# Editing an antibody Fv against a Bhargavaea protein

The target is an Immunity protein 30 domain-containing protein from Bhargavaea. Its site is mostly helical, with adjoining loops, and mixes acidic side chains with nonpolar patches.

Target sequence: MSPARSKLIDYEKLPDIISTAELNKLFKEVLELYQQKVYKSHEFLEILFELASRQALTYEILAPEIKSEIDKELCELWNTETYDEVDANLSIVLMLGLENCFEKIKKSLDEDQMSPEIRLEIEQAIKEAGDNISDPYWGMKE

Starting Fv: VH: EVQLQQSGPELVKPGASVKISCKASGYNFTSFSMNWVKQSHGKSLEWIGNINPGSGDTSYNQKFKGKATLTVDKSSTTAYMELRSLTSEDSAVYYCTRWFAPLRLFDYWGQGTTLTVSS VL: DIVMTQSHKFMSTSVGDRVSITCKASQDISYRLAWYQQKPGQSPKLLIYSRSRRYTGVPDRFTGSGSGTDFTFTISSVQAEDLAVYYCQQSSFGSSTFGGGTKLEIK

This is the structural model for those sequences.
Amino acid sequence: MSPARSKLIDYEKLPDIISTAELNKLFKEVLELYQQKVYKSHEFLEILFELASRQALTYEILAPEIKSEIDKELCELWNTETYDEVDANLSIVLMLGLENCFEKIKKSLDEDQMSPEIRLEIEQAIKEAGDNISDPYWGMKE
Amino acid sequence: EVQLQQSGPELVKPGASVKISCKASGYNFTSFSMNWVKQSHGKSLEWIGNINPGSGDTSYNQKFKGKATLTVDKSSTTAYMELRSLTSEDSAVYYCTRWFAPLRLFDYWGQGTTLTVSS
Amino acid sequence: DIVMTQSHKFMSTSVGDRVSITCKASQDISYRLAWYQQKPGQSPKLLIYSRSRRYTGVPDRFTGSGSGTDFTFTISSVQAEDLAVYYCQQSSFGSSTFGGGTKLEIK
Repeated sequence: MSPARSKLIDYEKLPDIISTAELNKLFKEVLELYQQKVYKSHEFLEILFELASRQALTYEILAPEIKSEIDKELCELWNTETYDEVDANLSIVLMLGLENCFEKIKKSLDEDQMSPEIRLEIEQAIKEAGDNISDPYWGMKE
Repeated sequence: EVQLQQSGPELVKPGASVKISCKASGYNFTSFSMNWVKQSHGKSLEWIGNINPGSGDTSYNQKFKGKATLTVDKSSTTAYMELRSLTSEDSAVYYCTRWFAPLRLFDYWGQGTTLTVSS
Repeated sequence: DIVMTQSHKFMSTSVGDRVSITCKASQDISYRLAWYQQKPGQSPKLLIYSRSRRYTGVPDRFTGSGSGTDFTFTISSVQAEDLAVYYCQQSSFGSSTFGGGTKLEIK
């Protein structure tokens, strides 16, 4: 790991359970720092994974404005070059219910040069998400 | 609260079939795939397959294709696994478990159903 | 096929000890590793997901670490109720595979 990886440890040390209000602030801060080019794309994805996994356990949807901006950024970052980037991006999409990025990911299956491992991950995600991608926690609210 | 209540123990003869049930409550049944896992004595957990309760779509571990058949009854929120052509190798505890797709983990488990195949 | 190997089938320890259980994947699974606890007569219970995150209600003495192919589950101060079999599980490549389990015995 590069020296920049050491700076990301602070997000890994966050409490496992964080309020949705505090998570909302953290997502906004990370998004702003990424847009200001403080983080490289892989660092941004790693930080988003840490935040998104904590958000998923609240069973609440991220604030719509911030969700929409993260959706745009992940759409722009989506590529099928390496398994690690695909796995990170796809996981965040599923954890946060990012509809637009998920549609782009599904369309990437039309590419002939995708590795079998990456194709399998995307195909499984489509089967698992079903029709409820926009609210991955819908069944937990009743 | 989420609960997965499985049917009771089964003692069956070789060559027979058995159908194990898993009654789900406390959540929207059609929103989470239901998975089945085998645990033989002295052996690890083996994933059998899953079923999407909304669509009825199934996926199976290749080892269990032809052995296991997964179905659901949406009106009773009950998942079923049928095991056919039973042998002593099928004697095990069988679990149903709920898949939490966003984190790709099994978050709730049934209590297990012990199947004994004996002549 | 991804094989998950837990090299120790049995481990013996005492209350208050620190214990670590290892799990090795046959190929890189990134962070997609979970740890389950199965106490005698009970079904498995999720403890750790995404290699290092504690599930809701899991005591902080349980931790996970590792990446790629090599993963470790640690109990920082073992308690009597920790008598169980511990399983790692991967969920990459459209499948789920469990390790063989490590039985923790408490003296």

HC and LC mark the antibody's heavy and light chains, each numbered sequentially, and residues without a chain label belong to the target. All structures and binding changes come from a computational model, not from measurement. Each candidate is made from, and compared with, the parent sequence, meaning the best design so far.

## HC N28→T

Does HC N28→T make a better, worse or equivalent binder? A worse one is predicted.

In CDR-H1, asparagine rests against W138, while the branched threonine only grazes W138 and E142. Farther away, LC Y31 loses its hydrogen bond to S91, and LC F93 trades Y83 and E117 for Q124. Looser packing may explain the decline, and the edit is dropped.

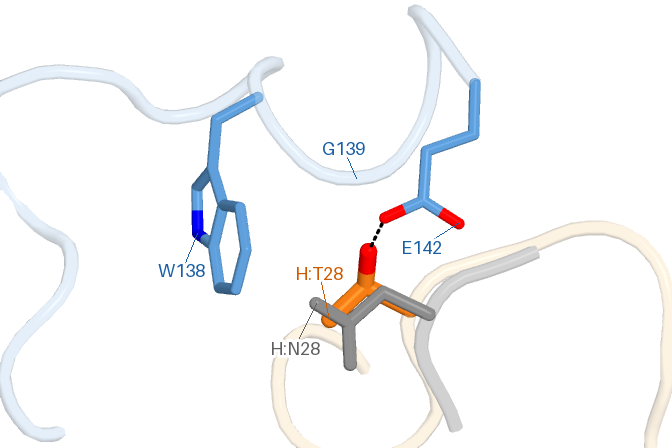
HC N28→T near W138, G139 and E142, with the old side chain gray, the new one orange and target residues blue. Here and below, any dashes link polar atoms that lie close in one sampled model; the text follows the consensus of the predictions, so the two can differ.

## HC S31→G

In what direction, if any, does HC S31→G move predicted binding? Upward.

This CDR-H1 serine brushes N132 and W138, and glycine brushes W138 and G139. Elsewhere, LC R53 gains a salt bridge to D16, though contacts with M140 and S91 lapse. Glycine's flexibility may let the loop settle closer, since the HC N28 backbone now hydrogen-bonds to G139. The edit joins the parent sequence.

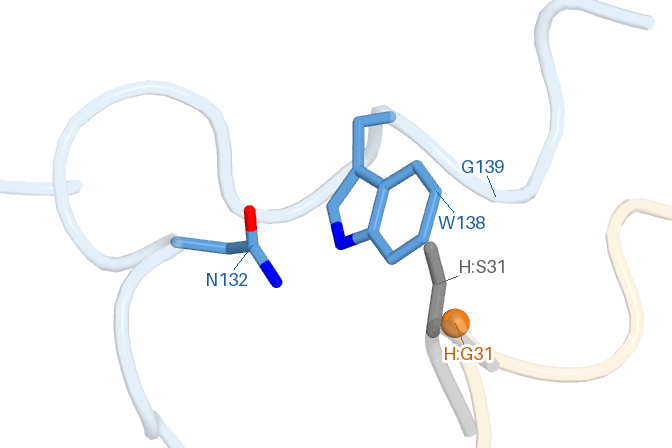
HC S31→G beside target N132, W138 and G139.

## HC N28→T and F32→L

Does this pair retain, exceed or fall short of the parent sequence's binding? It is predicted to exceed it by far.

HC T28 keeps the contacts with W138 and G139 and adds hydrogen bonding to the K141 backbone. HC L32 covers G139 and M140 as phenylalanine does, while HC R98 and HC F100 gain contact with M140. The smaller leucine and the earlier glycine may give threonine a setting it lacks in the starting design, but neither new edit earns sole credit. Both are kept.

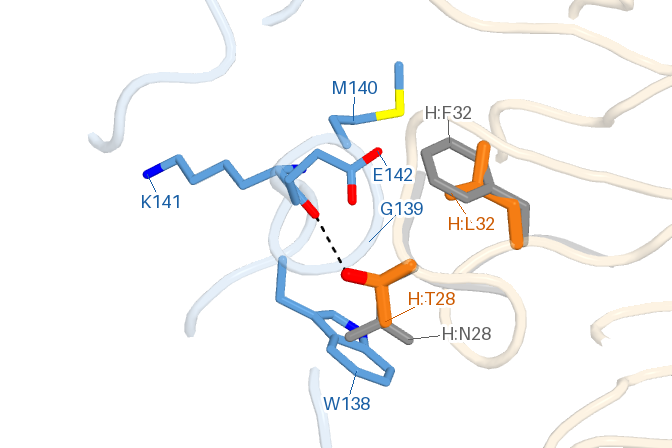
HC N28→T and F32→L along target W138 to E142.

## LC S30→V, Y49→W, S50→A and R51→K

Do these edits make the binder better or worse? Worse, by prediction.

In CDR-L1, valine cannot supply serine's hydrogen bond to D87. The framework tryptophan reaches S53 as well as L57, LC A50 still meets F49, and LC K51 gives up a faint touch on E12. CDR-H3 loses packing against S53, Y59 and Y137, perhaps crowded by the larger ring. The set is discarded.

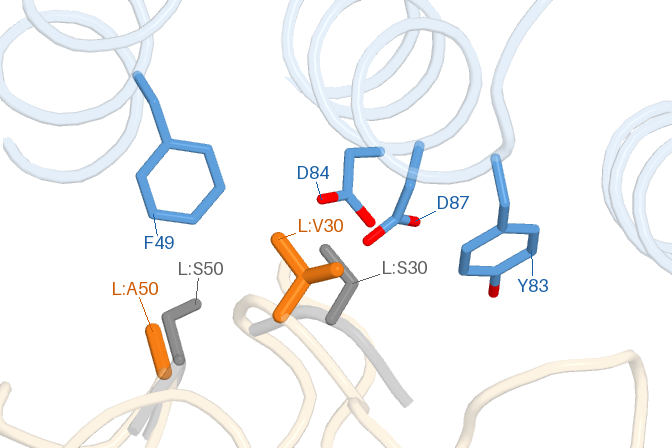
LC S30→V and S50→A with target F49, Y83, D84 and D87.

## HC S59→Y and D107→Y, LC Y49→R and F93→L

Does this combination damage the interface, help it or leave it alone? Predicted binding suffers greatly.

In the parent sequence, HC S59 hydrogen-bonds to K127, HC D107 skims Y59 and M140, LC Y49 lies against L57, and LC F93 sits among Y83, E117, L120 and E121. The candidate cannot be placed reliably on the target, so no new contacts explain the loss. A charge beside nonpolar L57 is one possible cause. The parent sequence stands.

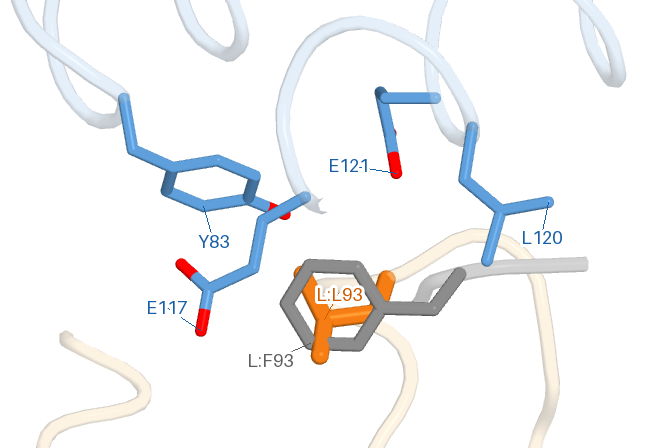
LC F93→L with target Y83, E117, L120 and E121.

## HC T28→N, G31→S and L32→F, LC I29→V

Is this candidate better, worse or equivalent? It is computed to be far worse.

The HC edits restore the starting CDR-H1, which still meets W138 and M140 but loses its backbone hydrogen bonds to G139 and K141. LC V29 gives up only a glancing contact with Y83. The lost backbone pairing is the likelier cause, and nothing is carried forward.

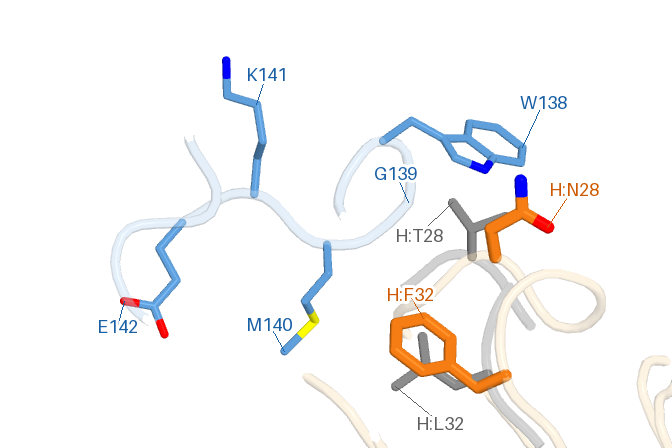
HC T28→N and L32→F along target W138 to E142.

## HC F100→L

Which way, if any, does HC F100→L shift modelled binding? Downward.

This CDR-H3 phenylalanine spans Y59, Y137 and M140, whereas leucine lets go of Y59. A broad aromatic ring appears better suited to bridging the tyrosines. New contacts elsewhere with M95 and S91 do not compensate, so phenylalanine stays.

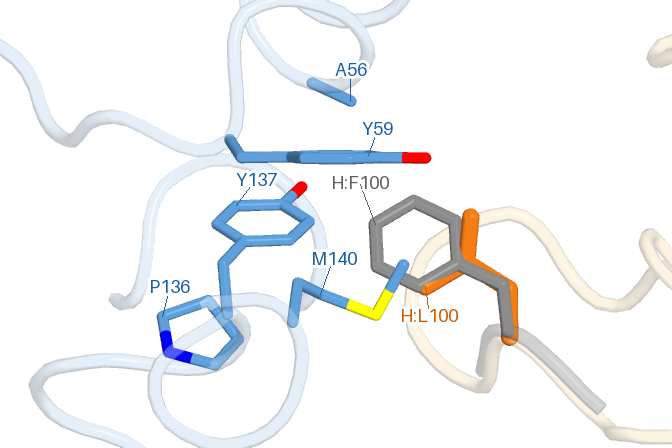
HC F100→L among target Y59, Y137 and M140.

## LC Y55→V

Does LC Y55→V match, exceed or fall short of the parent sequence? Its predicted binding falls far short.

The CDR-L2 tyrosine leans on L57, but valine makes no lasting target contact. Neighbouring LC R54 loses its salt bridge to D16, and HC A101 leaves E128. The ring probably both covers L57 and braces its surroundings. Tyrosine is retained.

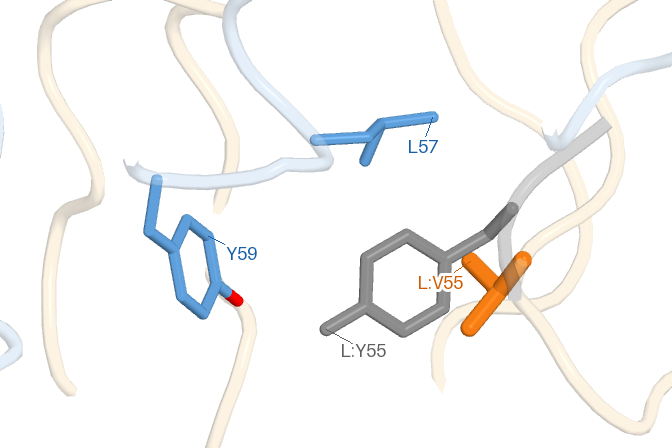
LC Y55→V near target L57 and Y59.

## LC S92→Y

Does LC S92→Y turn this into a better or a worse binder? A worse binder is expected.

In CDR-L3, serine's hydrogen bond to Y83 gives way to packing by tyrosine. LC S30 loses Y83 and HC P102 loses P136. Despite new hydrogen bonds to S91 and relief of a like-charge pairing at D84, the small hydroxyl side chain seems to fit better, and it stays.

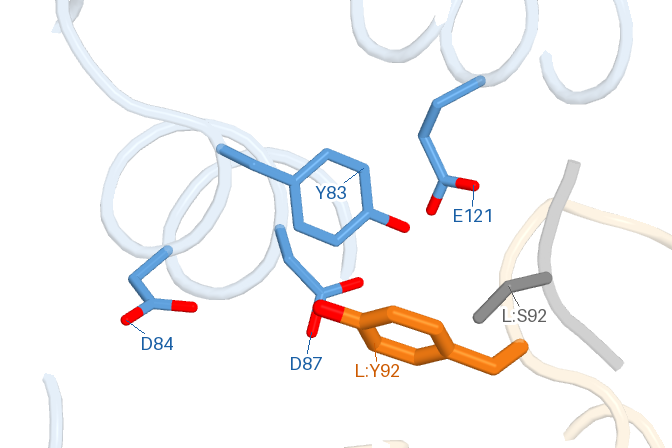
LC S92→Y with target Y83, D84, D87 and E121.

## HC T28→N and S59→K, LC S30→R and T56→L

Do these edits damage the interface, help it or leave it alone? Predicted binding roughly holds.

LC R30 forms salt bridges with D84 and D87, and LC L56 settles against I17 and L57. HC N28 keeps hydrogen bonding to the target backbone. However, HC K59 loses serine's hydrogen bond to K127, and LC S92 loses its bond to Y83. Gains and losses may cancel, and the parent sequence is unchanged.

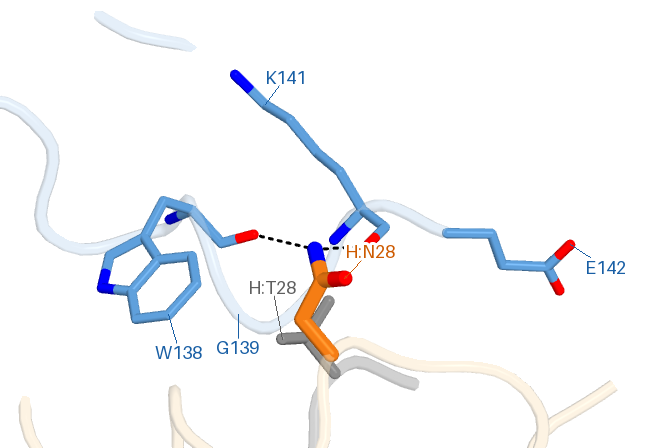
HC T28→N beside target W138, G139, K141 and E142.

## HC L32→D and F100→L, LC S30→R and F93→Y

Is the resulting binder better, worse or equivalent? Far worse, the model predicts.

HC D32 puts a charge beside nonpolar M140 and scarcely reaches it, while HC L100 only skims Y59 and Y137. LC R30 again pairs with D84 and D87, and LC Y93 adds a backbone hydrogen bond to Y83 but leaves L120. Lost hydrophobic packing plausibly outweighs the polar gains. None is kept.

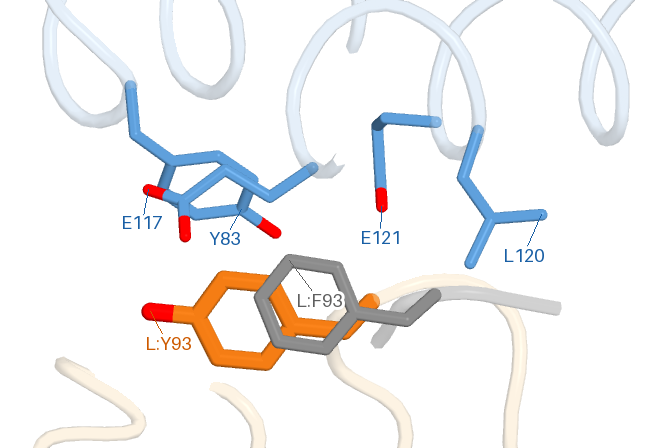
LC F93→Y among target Y83, E117, L120 and E121.

## HC T58→F, F100→L and A101→K, LC Y55→R

In what direction, if any, does this set move computed binding? Sharply downward.

HC F58 preserves a backbone hydrogen bond to K127. HC L100 keeps only M140, HC K101 replaces alanine's snug fit on E128 with glancing contacts, and LC R55 abandons L57. Neither new charge forms a salt bridge, so packing seems to be lost for little return. The set is dropped.

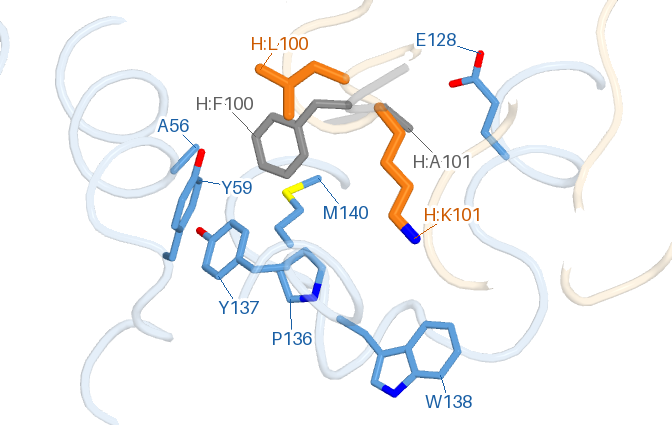
HC F100→L and A101→K with target Y59, E128, Y137 and M140.

## HC S33→T, LC I29→V, S30→G and F93→L

Does this candidate retain, exceed or fall short of the parent sequence's binding? It is predicted to exceed it.

HC T33, like serine, has no steady contact, and LC V29 stays peripheral. LC G30 gives up a hydrogen bond to D87, but neighbouring LC Y31 gains one through its backbone and nestles against D87 and A88. LC L93 releases Y83 while keeping E117, L120 and the backbone bond to E121. CDR-L1 may seat more closely, though no edit is isolated. All four are carried forward.

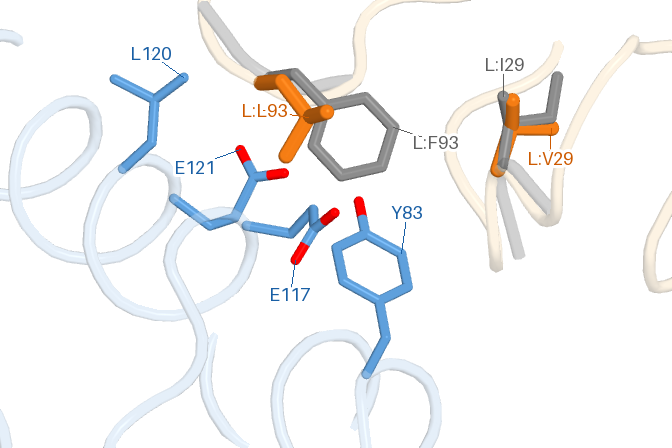
LC F93→L and I29→V with target Y83, E117, L120 and E121.

## HC T58→L

Does HC T58→L make a better or a worse binder? Neither, as predicted binding stays comparable.

Threonine and leucine both merely graze K127 from CDR-H2, so this side chain probably matters little. Threonine remains.

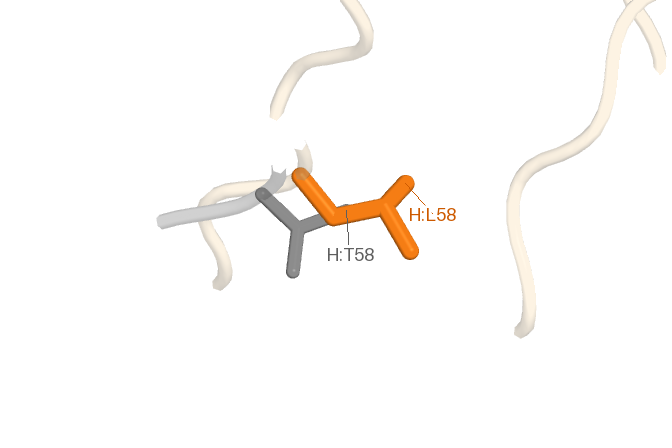
A close view of HC T58→L.

## The best design

The best design carries HC N28→T, S31→G, F32→L and S33→T with LC I29→V, S30→G and F93→L. It is predicted to bind far better than the start, and its interface is modelled with confidence.

Final Fv: VH: EVQLQQSGPELVKPGASVKISCKASGYTFTGLTMNWVKQSHGKSLEWIGNINPGSGDTSYNQKFKGKATLTVDKSSTTAYMELRSLTSEDSAVYYCTRWFAPLRLFDYWGQGTTLTVSS VL: DIVMTQSHKFMSTSVGDRVSITCKASQDVGYRLAWYQQKPGQSPKLLIYSRSRRYTGVPDRFTGSGSGTDFTFTISSVQAEDLAVYYCQQSSLGSSTFGGGTKLEIK

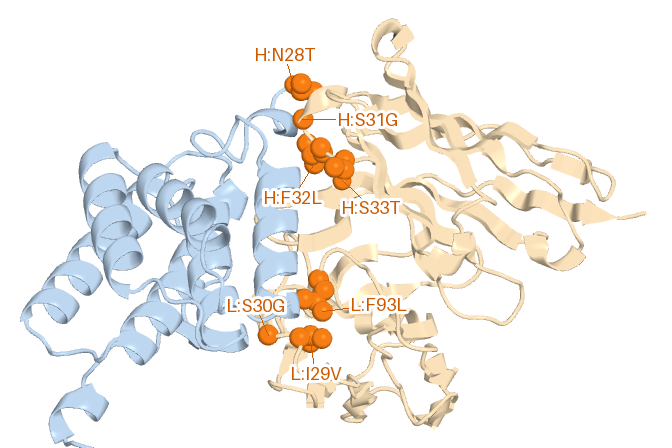
The whole final complex, with the target pale blue, the binder pale orange and side chains that differ from the start as orange spheres.

## What this target wants

The predictions favor a CDR-H1 that pairs with the backbone of G139 and K141, combining polar HC T28, flexible HC G31 and nonpolar HC L32 over M140. They favor aromatic rings at HC F100, bridging Y59 and Y137, and at LC Y55, which covers L57 alongside LC Y49 and HC L103.

Around that packing, HC R104, LC R32, LC R53 and LC R54 meet the target's acidic residues. The preferred light chain seats LC Y31 against F49, D87 and A88, keeps the small hydroxyl of LC S92 for Y83, and places nonpolar LC L93 by L120.

The predictions discourage shrinking HC F100 or LC Y55, enlarging LC S92, and placing charges against L57 or M140. Extra salt bridges do not appear to make up for lost hydrophobic contact.